# Fitting a nanobody to a Salinibacterium OB-fold protein

How do you grip a surface that is both greasy and polar? On the Zn-ribbon domain-containing OB-fold protein from an unclassified Salinibacterium, the site in question mixes tryptophans, valines and isoleucines with serines and charged residues. A binder has to cover the hydrophobic parts without stranding polar groups away from water.

The target sequence is: MNHPVVIRDAASSDFFEALSRDVFLLTRDRETGRVLDVQETPHMDPDRIEQFAASGYATVVSSSIIHIRGAGGVPSRDFVGIVRLDEGPWWWTRFGEVDSLLPEGARMRVAFDKSSVDRGGEVIPFFVPRIP

The starting binder, a 120-residue nanobody, is: QVQLQESGGGLVQAGGSLRLSCAASGSLSGVVMLGWYRQAPGKEREFVAGIFPDGKTVYADSVKGRFTISRDNDTVYLQMNSLKPEDTAVYYCAAIHFGGILGADSYFYWGQGTQVTVSS

Here is the predicted structure of the unmutated complex.
């Protein structure tokens, strides 16, 4: 996968630590059980939220292809889009192991891209078709 | 870096229409979705609409059929029809960078927001 080297911050430290163990970590409201999306988490009272390991399953909301030129002018395609996690929130993601646009409703599972670890980068989540 | 500047907010009667604009400037390299979020008083910021570079659009369920996102070069528009009092919010233009999509806010660029108020 082609992605920049990611540097964690204090707010994302637990998330990336869990990814290093193949765990997709989410945050939920302790009282209601509502799972927060990524834009909500930095703004919630820490005493009101708790982290948990997500199932890793999701359903495609939308997908698109972005076309970029790599080093040396070689064309490349990235499949990107939005899934709805089984836990509720939308998640903006790359898609892997696909040759064409994914239809809305396609079932997906999280995978972990470790290609940057030897360069000091983080493990990065992405979504692939679920194979029963 | 991406700079985003919203305009077009204001006061409108329920059932009316309003068009928001967002001028994007700076480097758009790696920006894969431009869109709109909104935040009502006392609520969390929520997704409204987005447009991908290939022109594909996506909408929150609460605005489907009423709002239309479009793009002309580096300007993004949100046409808002059939406005309801619950659409009252600060509307933010957003640019989303998908280079290693991660869930951290460092991959979202935000404008300063424009107020939309829908009176009943």

All structures here are modelled, and the effects on binding are estimates that no experiment has tested. Each candidate makes substitutions in the template, meaning the best design so far, and is judged against it. Substituted residues belong to the binder, and the partners they touch belong to the target. Numbering is sequential along each chain and follows no antibody scheme.

1. In the binder's CDR3 loop, Leu102 touches the target's Val6 and Ile124, while Ala104 has no lasting partner. Does L102F + A104L lose or gain affinity? It is predicted to gain, and becomes the template. Phe102 keeps the same partners, Leu104 reaches Phe16, and the binder's Phe98 and Trp110 pick up Ile68 and Gln39, respectively. Extra hydrophobic burial probably helps, though this candidate cannot separate the substitutions.

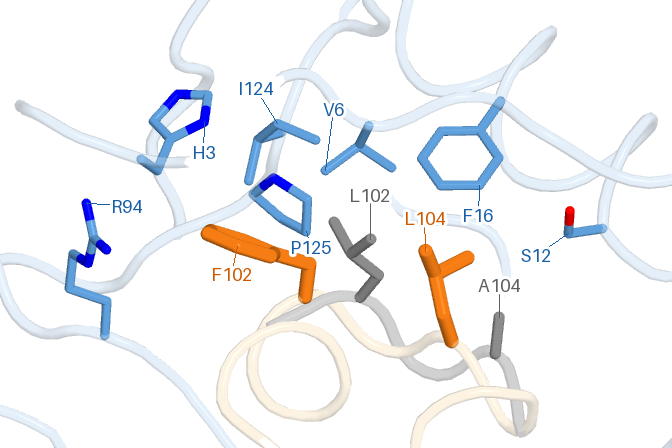
L102F + A104L near the target's Val6, Phe16 and Ile124, with old side chains gray, new ones orange and target residues blue. Only one of the repeated predictions is pictured each time, with dashes for its possible hydrogen bonds; the text goes by what most predictions agree on, which may be fewer bonds.

2. Phe98 lies against the target's His3, Pro4, Ile66 and Ile68, and Leu104 against Phe16. Should we worry that F98Y + L104Y might wreck binding? No, modelled binding is about the same, and the template stays. Tyr98 trades Pro4 and Ile68 for a hydrogen bond to Asp78, while Tyr104 spreads over Ser12, Phe15 and Phe16. Gains and losses may cancel.

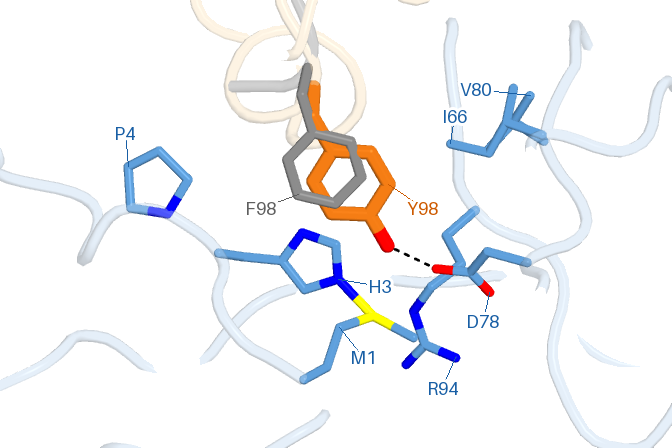
F98Y beside the target's His3, Pro4, Ile66 and Asp78.

3. Phe52, in CDR2, covers the target's Ser64 and Gly81, while Gly100 grazes Trp92. How does F52R + G100S affect recognition? Predicted recognition suffers badly, and the pair is dropped. No reliable binding arrangement emerges, so there are no contacts to interpret. Forcing a charge onto an uncharged patch is one possible cause, and losing glycine's flexibility is another.

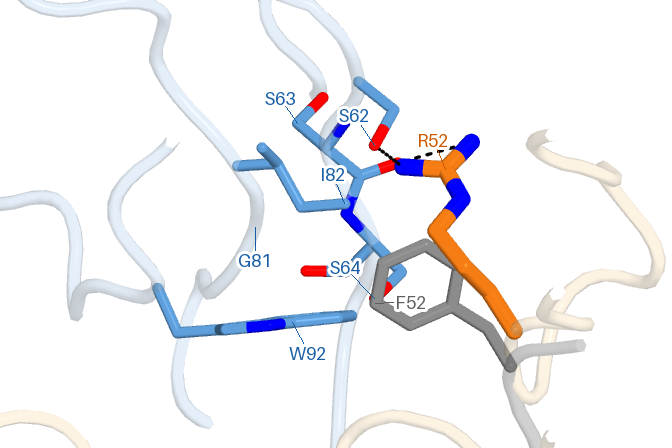
F52R near the target's Ser64, Gly81 and Trp92.

4. Lys56, in CDR2, rests on the target's Ser63 and hydrogen-bonds to its backbone, while Ile101, in CDR3, meets Val80, Thr93 and Arg94. Does K56L + I101Y make a weaker binder? Yes, a far weaker one by prediction, so the template stands. The binder cannot be placed with any certainty. Leucine cannot supply lysine's hydrogen bond, and tyrosine may be too bulky for isoleucine's place.

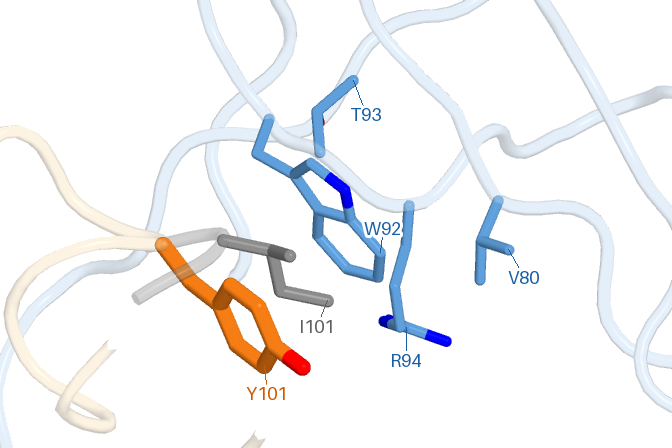
I101Y beside the target's Val80, Trp92, Thr93 and Arg94.

5. Phe52 sits over the target's Ser64 and Gly81, and Phe102 against Val6 and Ile124. Is affinity lost or gained with F52L + F102Y? A loss is predicted, and neither substitution is kept. Tyr102 adds His3, but Leu52 misses Gly81 and the binder's Lys56 no longer leans on Ser63. The lost contacts suggest that the trouble lies in CDR2.

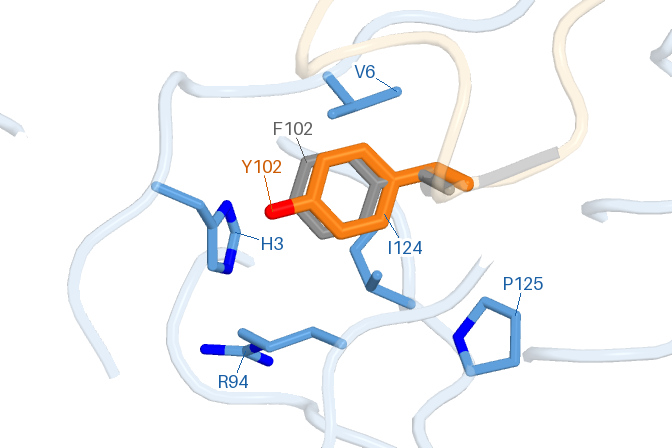
F102Y near the target's His3, Val6 and Ile124.

6. Val58, in CDR2, touches the target's Ser62, Ile82 and Trp90, and Ile101 touches Val80, Thr93 and Arg94. Is V58L + I101Q cause for concern? Yes, binding is predicted to worsen sharply, and the template holds. The binder shifts, leaving Leu58 on Ile82 and Trp90 and Gln101 on Trp92 alone. A polar amide may replace isoleucine poorly, although the longer Leu58 could share the blame.

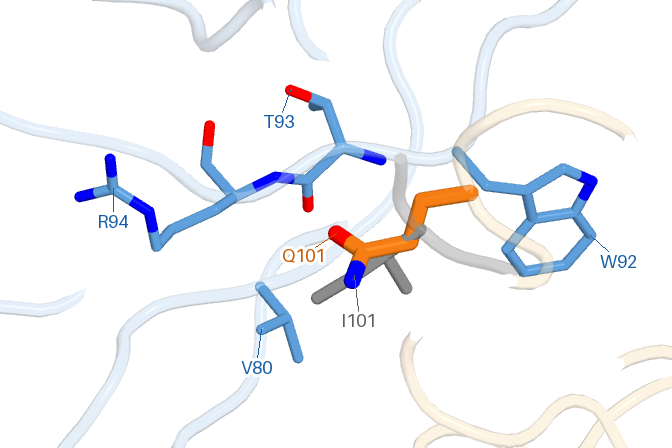
I101Q among the target's Val80, Trp92, Thr93 and Arg94.

7. Ile101 contacts the target's Val80, Thr93 and Arg94, and Phe108, later in CDR3, contacts Gln39 and Trp92. What does I101H + F108Y do to recognition? It suffers in the model, so the pair is set aside. Tyr108 hydrogen-bonds to Gln39 and Trp92, but His101 only brushes Val6 and Phe16. The binder's Phe98, Phe102 and Leu104 all lose hydrophobic contact, which seems to outweigh the new bonds.

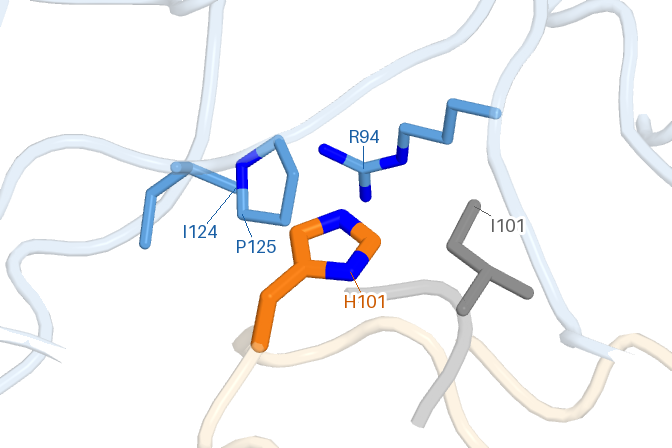
I101H near the target's Arg94, Ile124 and Pro125, with the old binder laid onto the new pose.

8. Phe52 spans the target's Ser64 and Gly81. Does F52L alone weaken the binder? Yes, predicted binding is weaker, and phenylalanine stays. Leu52 touches Ser64 and Trp92 but gives up Gly81. The binder's Asp54 gains contact with Ser64, while its Lys56 and Val58 ease away from Ser63 and Ser62. A broad, flat ring probably covers these small strand residues better than a branched chain does.

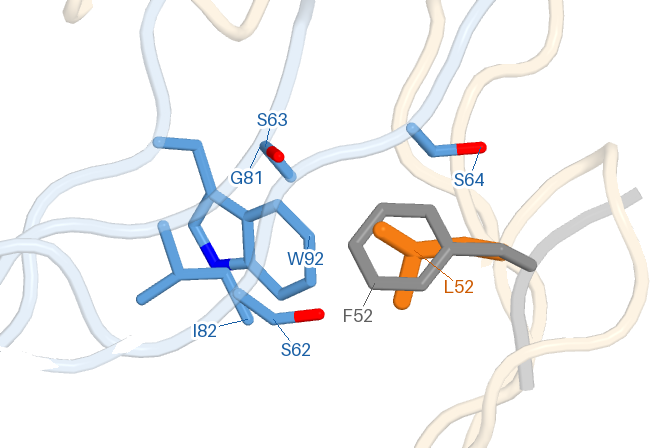
F52L beside the target's Ser64, Gly81 and Trp92.

9. With Phe52 on the target's Ser64 and Gly81, and Phe98 on His3, Pro4, Ile66 and Ile68, does F52L + F98W lose or gain affinity? Neither, by prediction, so the template is unchanged. Leu52 meets Ser62 and Ser64, and Trp98 lies against Ile68, Asp78, Val80 and Arg94. Since F52L alone is unfavorable, the larger ring at 98 appears to make up the deficit.

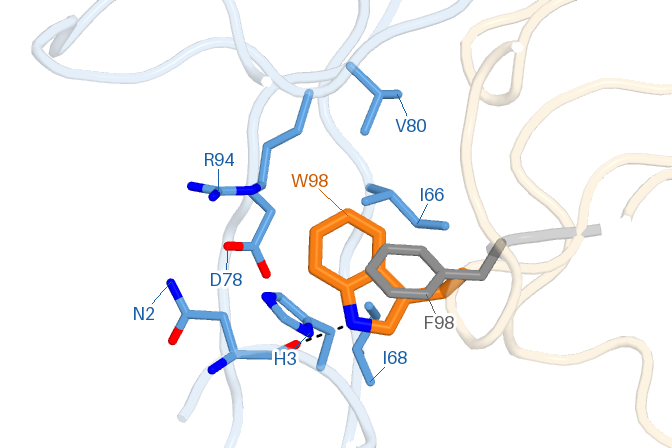
F98W among the target's Ile68, Asp78, Val80 and Arg94.

10. Phe52 covers the target's Ser64 and Gly81; Val58 meets Ser62, Ile82 and Trp90; and Phe98 meets His3, Pro4, Ile66 and Ile68. Might F52L + V58W + F98V damage binding? Yes, it is expected to worsen, and the candidate is discarded. Trp58 adds Val61, but Leu52 touches only Trp92 and Val98 only Ile66. Enlarging one side chain apparently fails to repay shrinking the others.

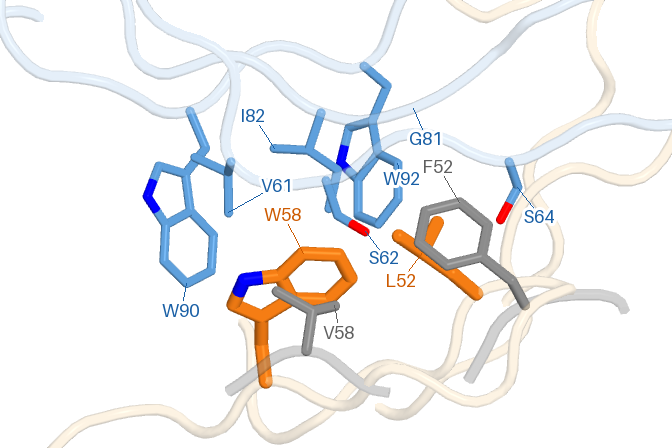
V58W + F52L near the target's Val61, Ile82, Trp90 and Trp92.

11. Phe102 rests on the target's Val6 and Ile124. How does the reversal F102L affect recognition? Computed recognition looks essentially the same, and the template keeps Phe102. Leucine reaches the same partners, so an aromatic ring seems optional here. This points to A104L as the main source of the first candidate's gain.

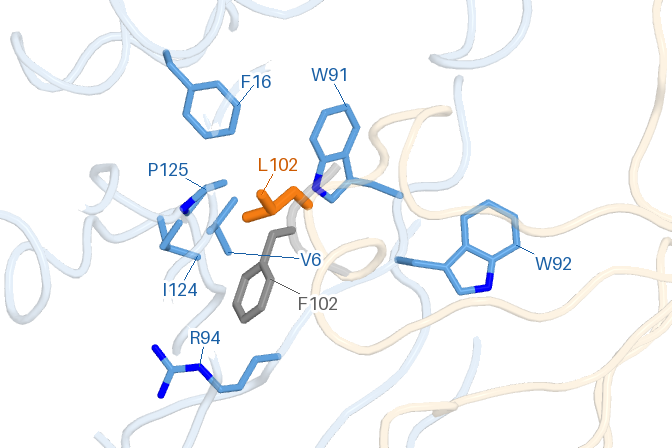
F102L beside the target's Val6, Phe16 and Ile124.

12. F102Y adds a hydroxyl to that same ring facing Val6 and Ile124. Does it make the binder weaker? No, predicted binding is about unchanged, and the template stays. Tyr102 holds both partners, although the binder's Trp110 leaves Gln39. The position seems to accept various large side chains, which supports blaming F52L in candidate 5.

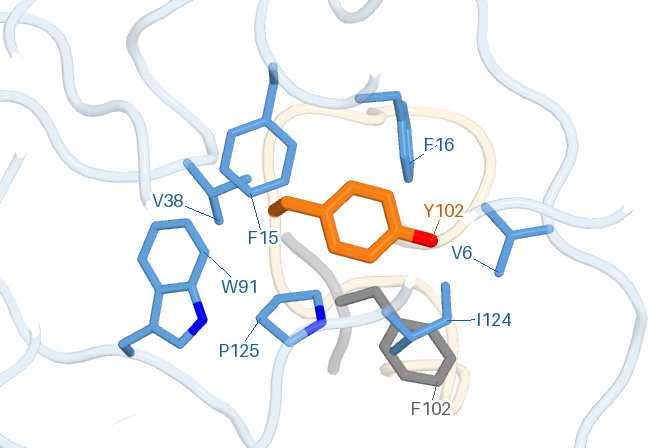
F102Y near the target's Val6 and Ile124, with the old binder superimposed on the new pose.

13. Phe52 lies over the target's Ser64 and Gly81, and Ile101 alongside Val80, Thr93 and Arg94. Does affinity fall or rise with F52S + I101L? It is predicted to fall, so neither is carried forward. Leu101 finds Val80, Trp92 and Thr93, whereas Ser52 hardly reaches Ser64. With leucine still engaged, the missing ring at 52 is the likelier cause.

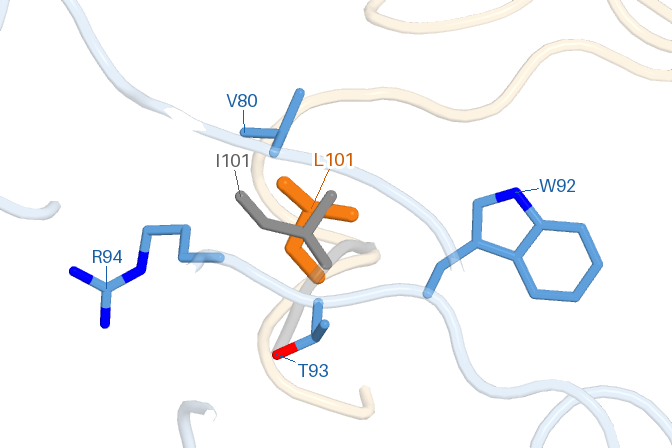
I101L among the target's Val80, Trp92 and Thr93.

14. Phe98 touches the target's His3, Pro4, Ile66 and Ile68, and Asp105, also in CDR3, touches Pro42. Should we fear for binding with F98L + D105F? No, the model expects it to improve, and this becomes the template. The binder repositions, and Leu98 settles against Val80, Trp92, Thr93 and Arg94, with a backbone hydrogen bond to Arg94. Phe105 stays on Pro42, which may suit a ring better than a charge. Either substitution could drive the gain.

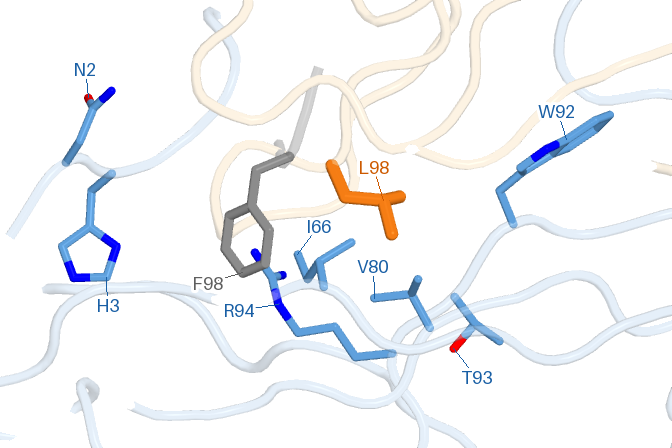
F98L near the target's Val80, Trp92, Thr93 and Arg94.

15. In this template, Lys56 hydrogen-bonds to the backbone of the target's Ser63. What is the effect of K56R on recognition? Predicted recognition improves, and Arg56 joins the template. It lies against Ser64 and the target's Leu101. The pose shifts again, bringing the binder's Met33 onto Trp92 and Glu44 onto Arg34, while its Leu98 leaves Trp92 and Thr93. The charge is unchanged, so arginine's reach and flat tip probably matter.

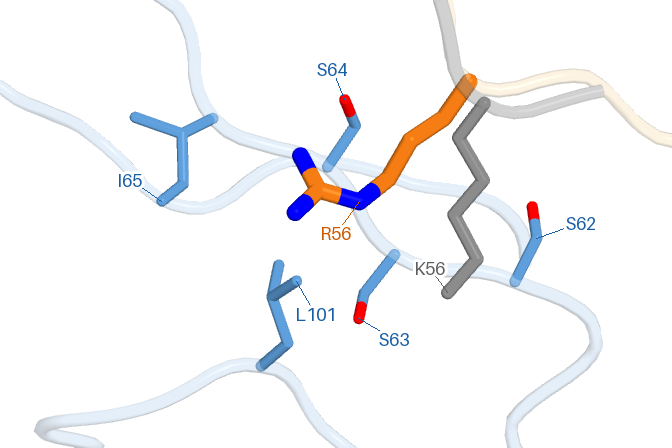
K56R beside the target's Ser63, Ser64 and Leu101.

16. Phe52 now covers the target's Ser64, Val80 and Gly81, and Leu104 meets Val6, Arg8 and Phe16. Does F52V + L104V weaken binding? Yes, greatly in the prediction, so the template is retained. Val52 only skims Ser64, Val104 touches Asp9 and Phe16, and the binder's Asp54 and Arg56 both lose contacts. The valines are probably too short to fill the vacated space.

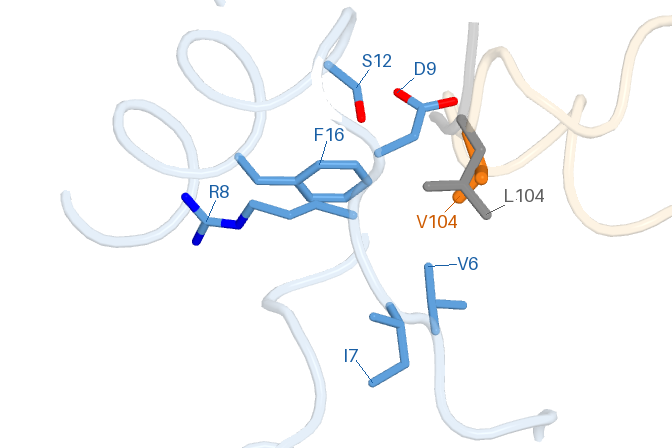
L104V near the target's Val6, Arg8, Asp9 and Phe16.

17. Phe52 sits on the target's Ser64, Val80 and Gly81; Ile101 meets Trp92, Thr93 and Arg94; and Ser106 just brushes Asp9 and Ala11. Does F52W + I101L + S106E lose or gain affinity? It gains predicted affinity, and all three are kept. Trp52 retains the old partners, adds Ile82 and Trp92, and hydrogen-bonds to Ser62. The binder's Leu101 touches Val80, Trp92 and Thr93, while Glu106 rests on Ala11 and makes a backbone hydrogen bond to Asp9. Tryptophan's broad ring and polar NH plausibly suit this mixed patch, though its contribution is not isolated.

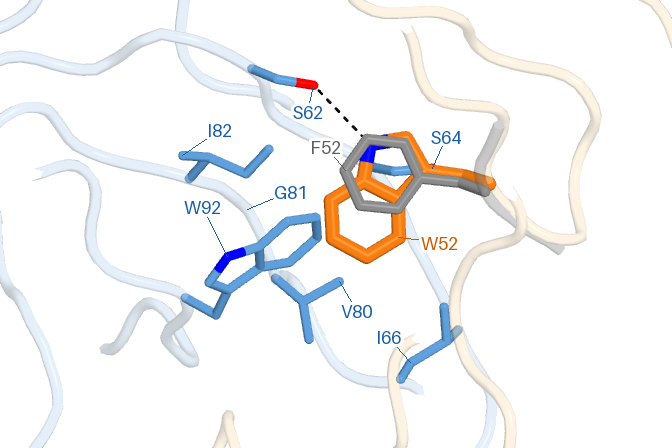
F52W among the target's Ser62, Ser64, Gly81, Ile82 and Trp92.

18. Phe102 now nestles among the target's His3, Pro4, Val6, Ile68, Arg94 and Ile124, and Phe108 touches Gln39. Could F102S + F108G wreck binding? Yes, a large loss is predicted, and the template stands. Ser102 makes only glancing contacts, Gly108 has no stable partner, and the binder shifts, pulling its Pro53 off Ile66. Removing both rings probably costs CDR3 much of its hydrophobic support.

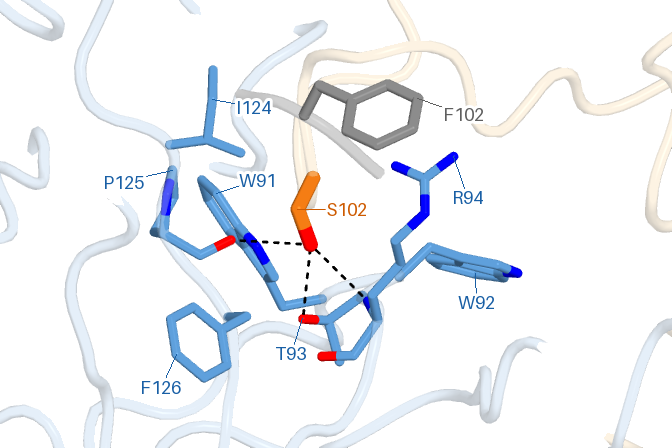
F102S near the target's Trp91, Trp92, Arg94 and Ile124.

The best design is candidate 17, predicted to bind far better than the starting nanobody. It carries F52W + K56R + F98L + I101L + L102F + A104L + D105F + S106E.

Its sequence is: QVQLQESGGGLVQAGGSLRLSCAASGSLSGVVMLGWYRQAPGKEREFVAGIWPDGRTVYADSVKGRFTISRDNDTVYLQMNSLKPEDTAVYYCAAIHLGGLFGLFEYFYWGQGTQVTVSS

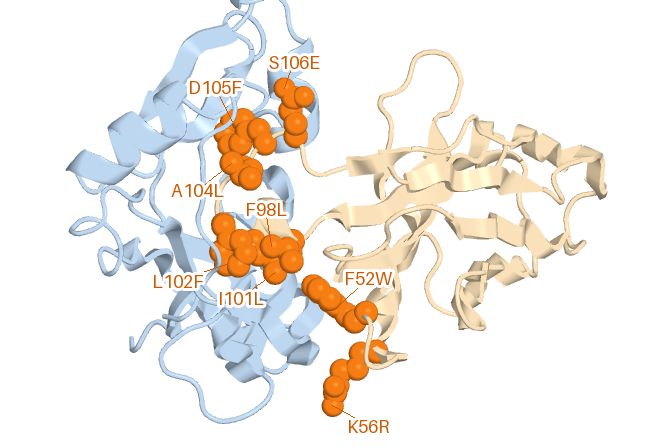
The final complex, with the target pale blue, the binder pale orange and side chains that differ from the start as orange spheres.

So what does this target want? The predictions favor broad hydrophobic cover of the strands around its Val80, Ile82 and Trp92, edged with hydrogen bonds. In the binder's CDR2, that means a large aromatic at 52, tryptophan in the best design, and arginine at 56. The unchanged Met33, Phe47 and Ile96 help surround the target's Trp92, while the framework's Glu44 and Lys64 form salt bridges with the target's Arg34 and Glu104.

In CDR3, the predictions favor isoleucine or leucine at 101, a large, mostly nonpolar side chain at 102, and one at least leucine-sized at 104, facing the target's Phe16. Position 98 appears more adaptable, with leucine doing well alongside Phe105. Avoid small or charged residues at 52, polar or aromatic ones at 101, and stripping the rings from 102 and 108 together. Most of these warnings come from combined substitutions, so they are less certain than the isolated preferences for phenylalanine over leucine at 52 and arginine over lysine at 56.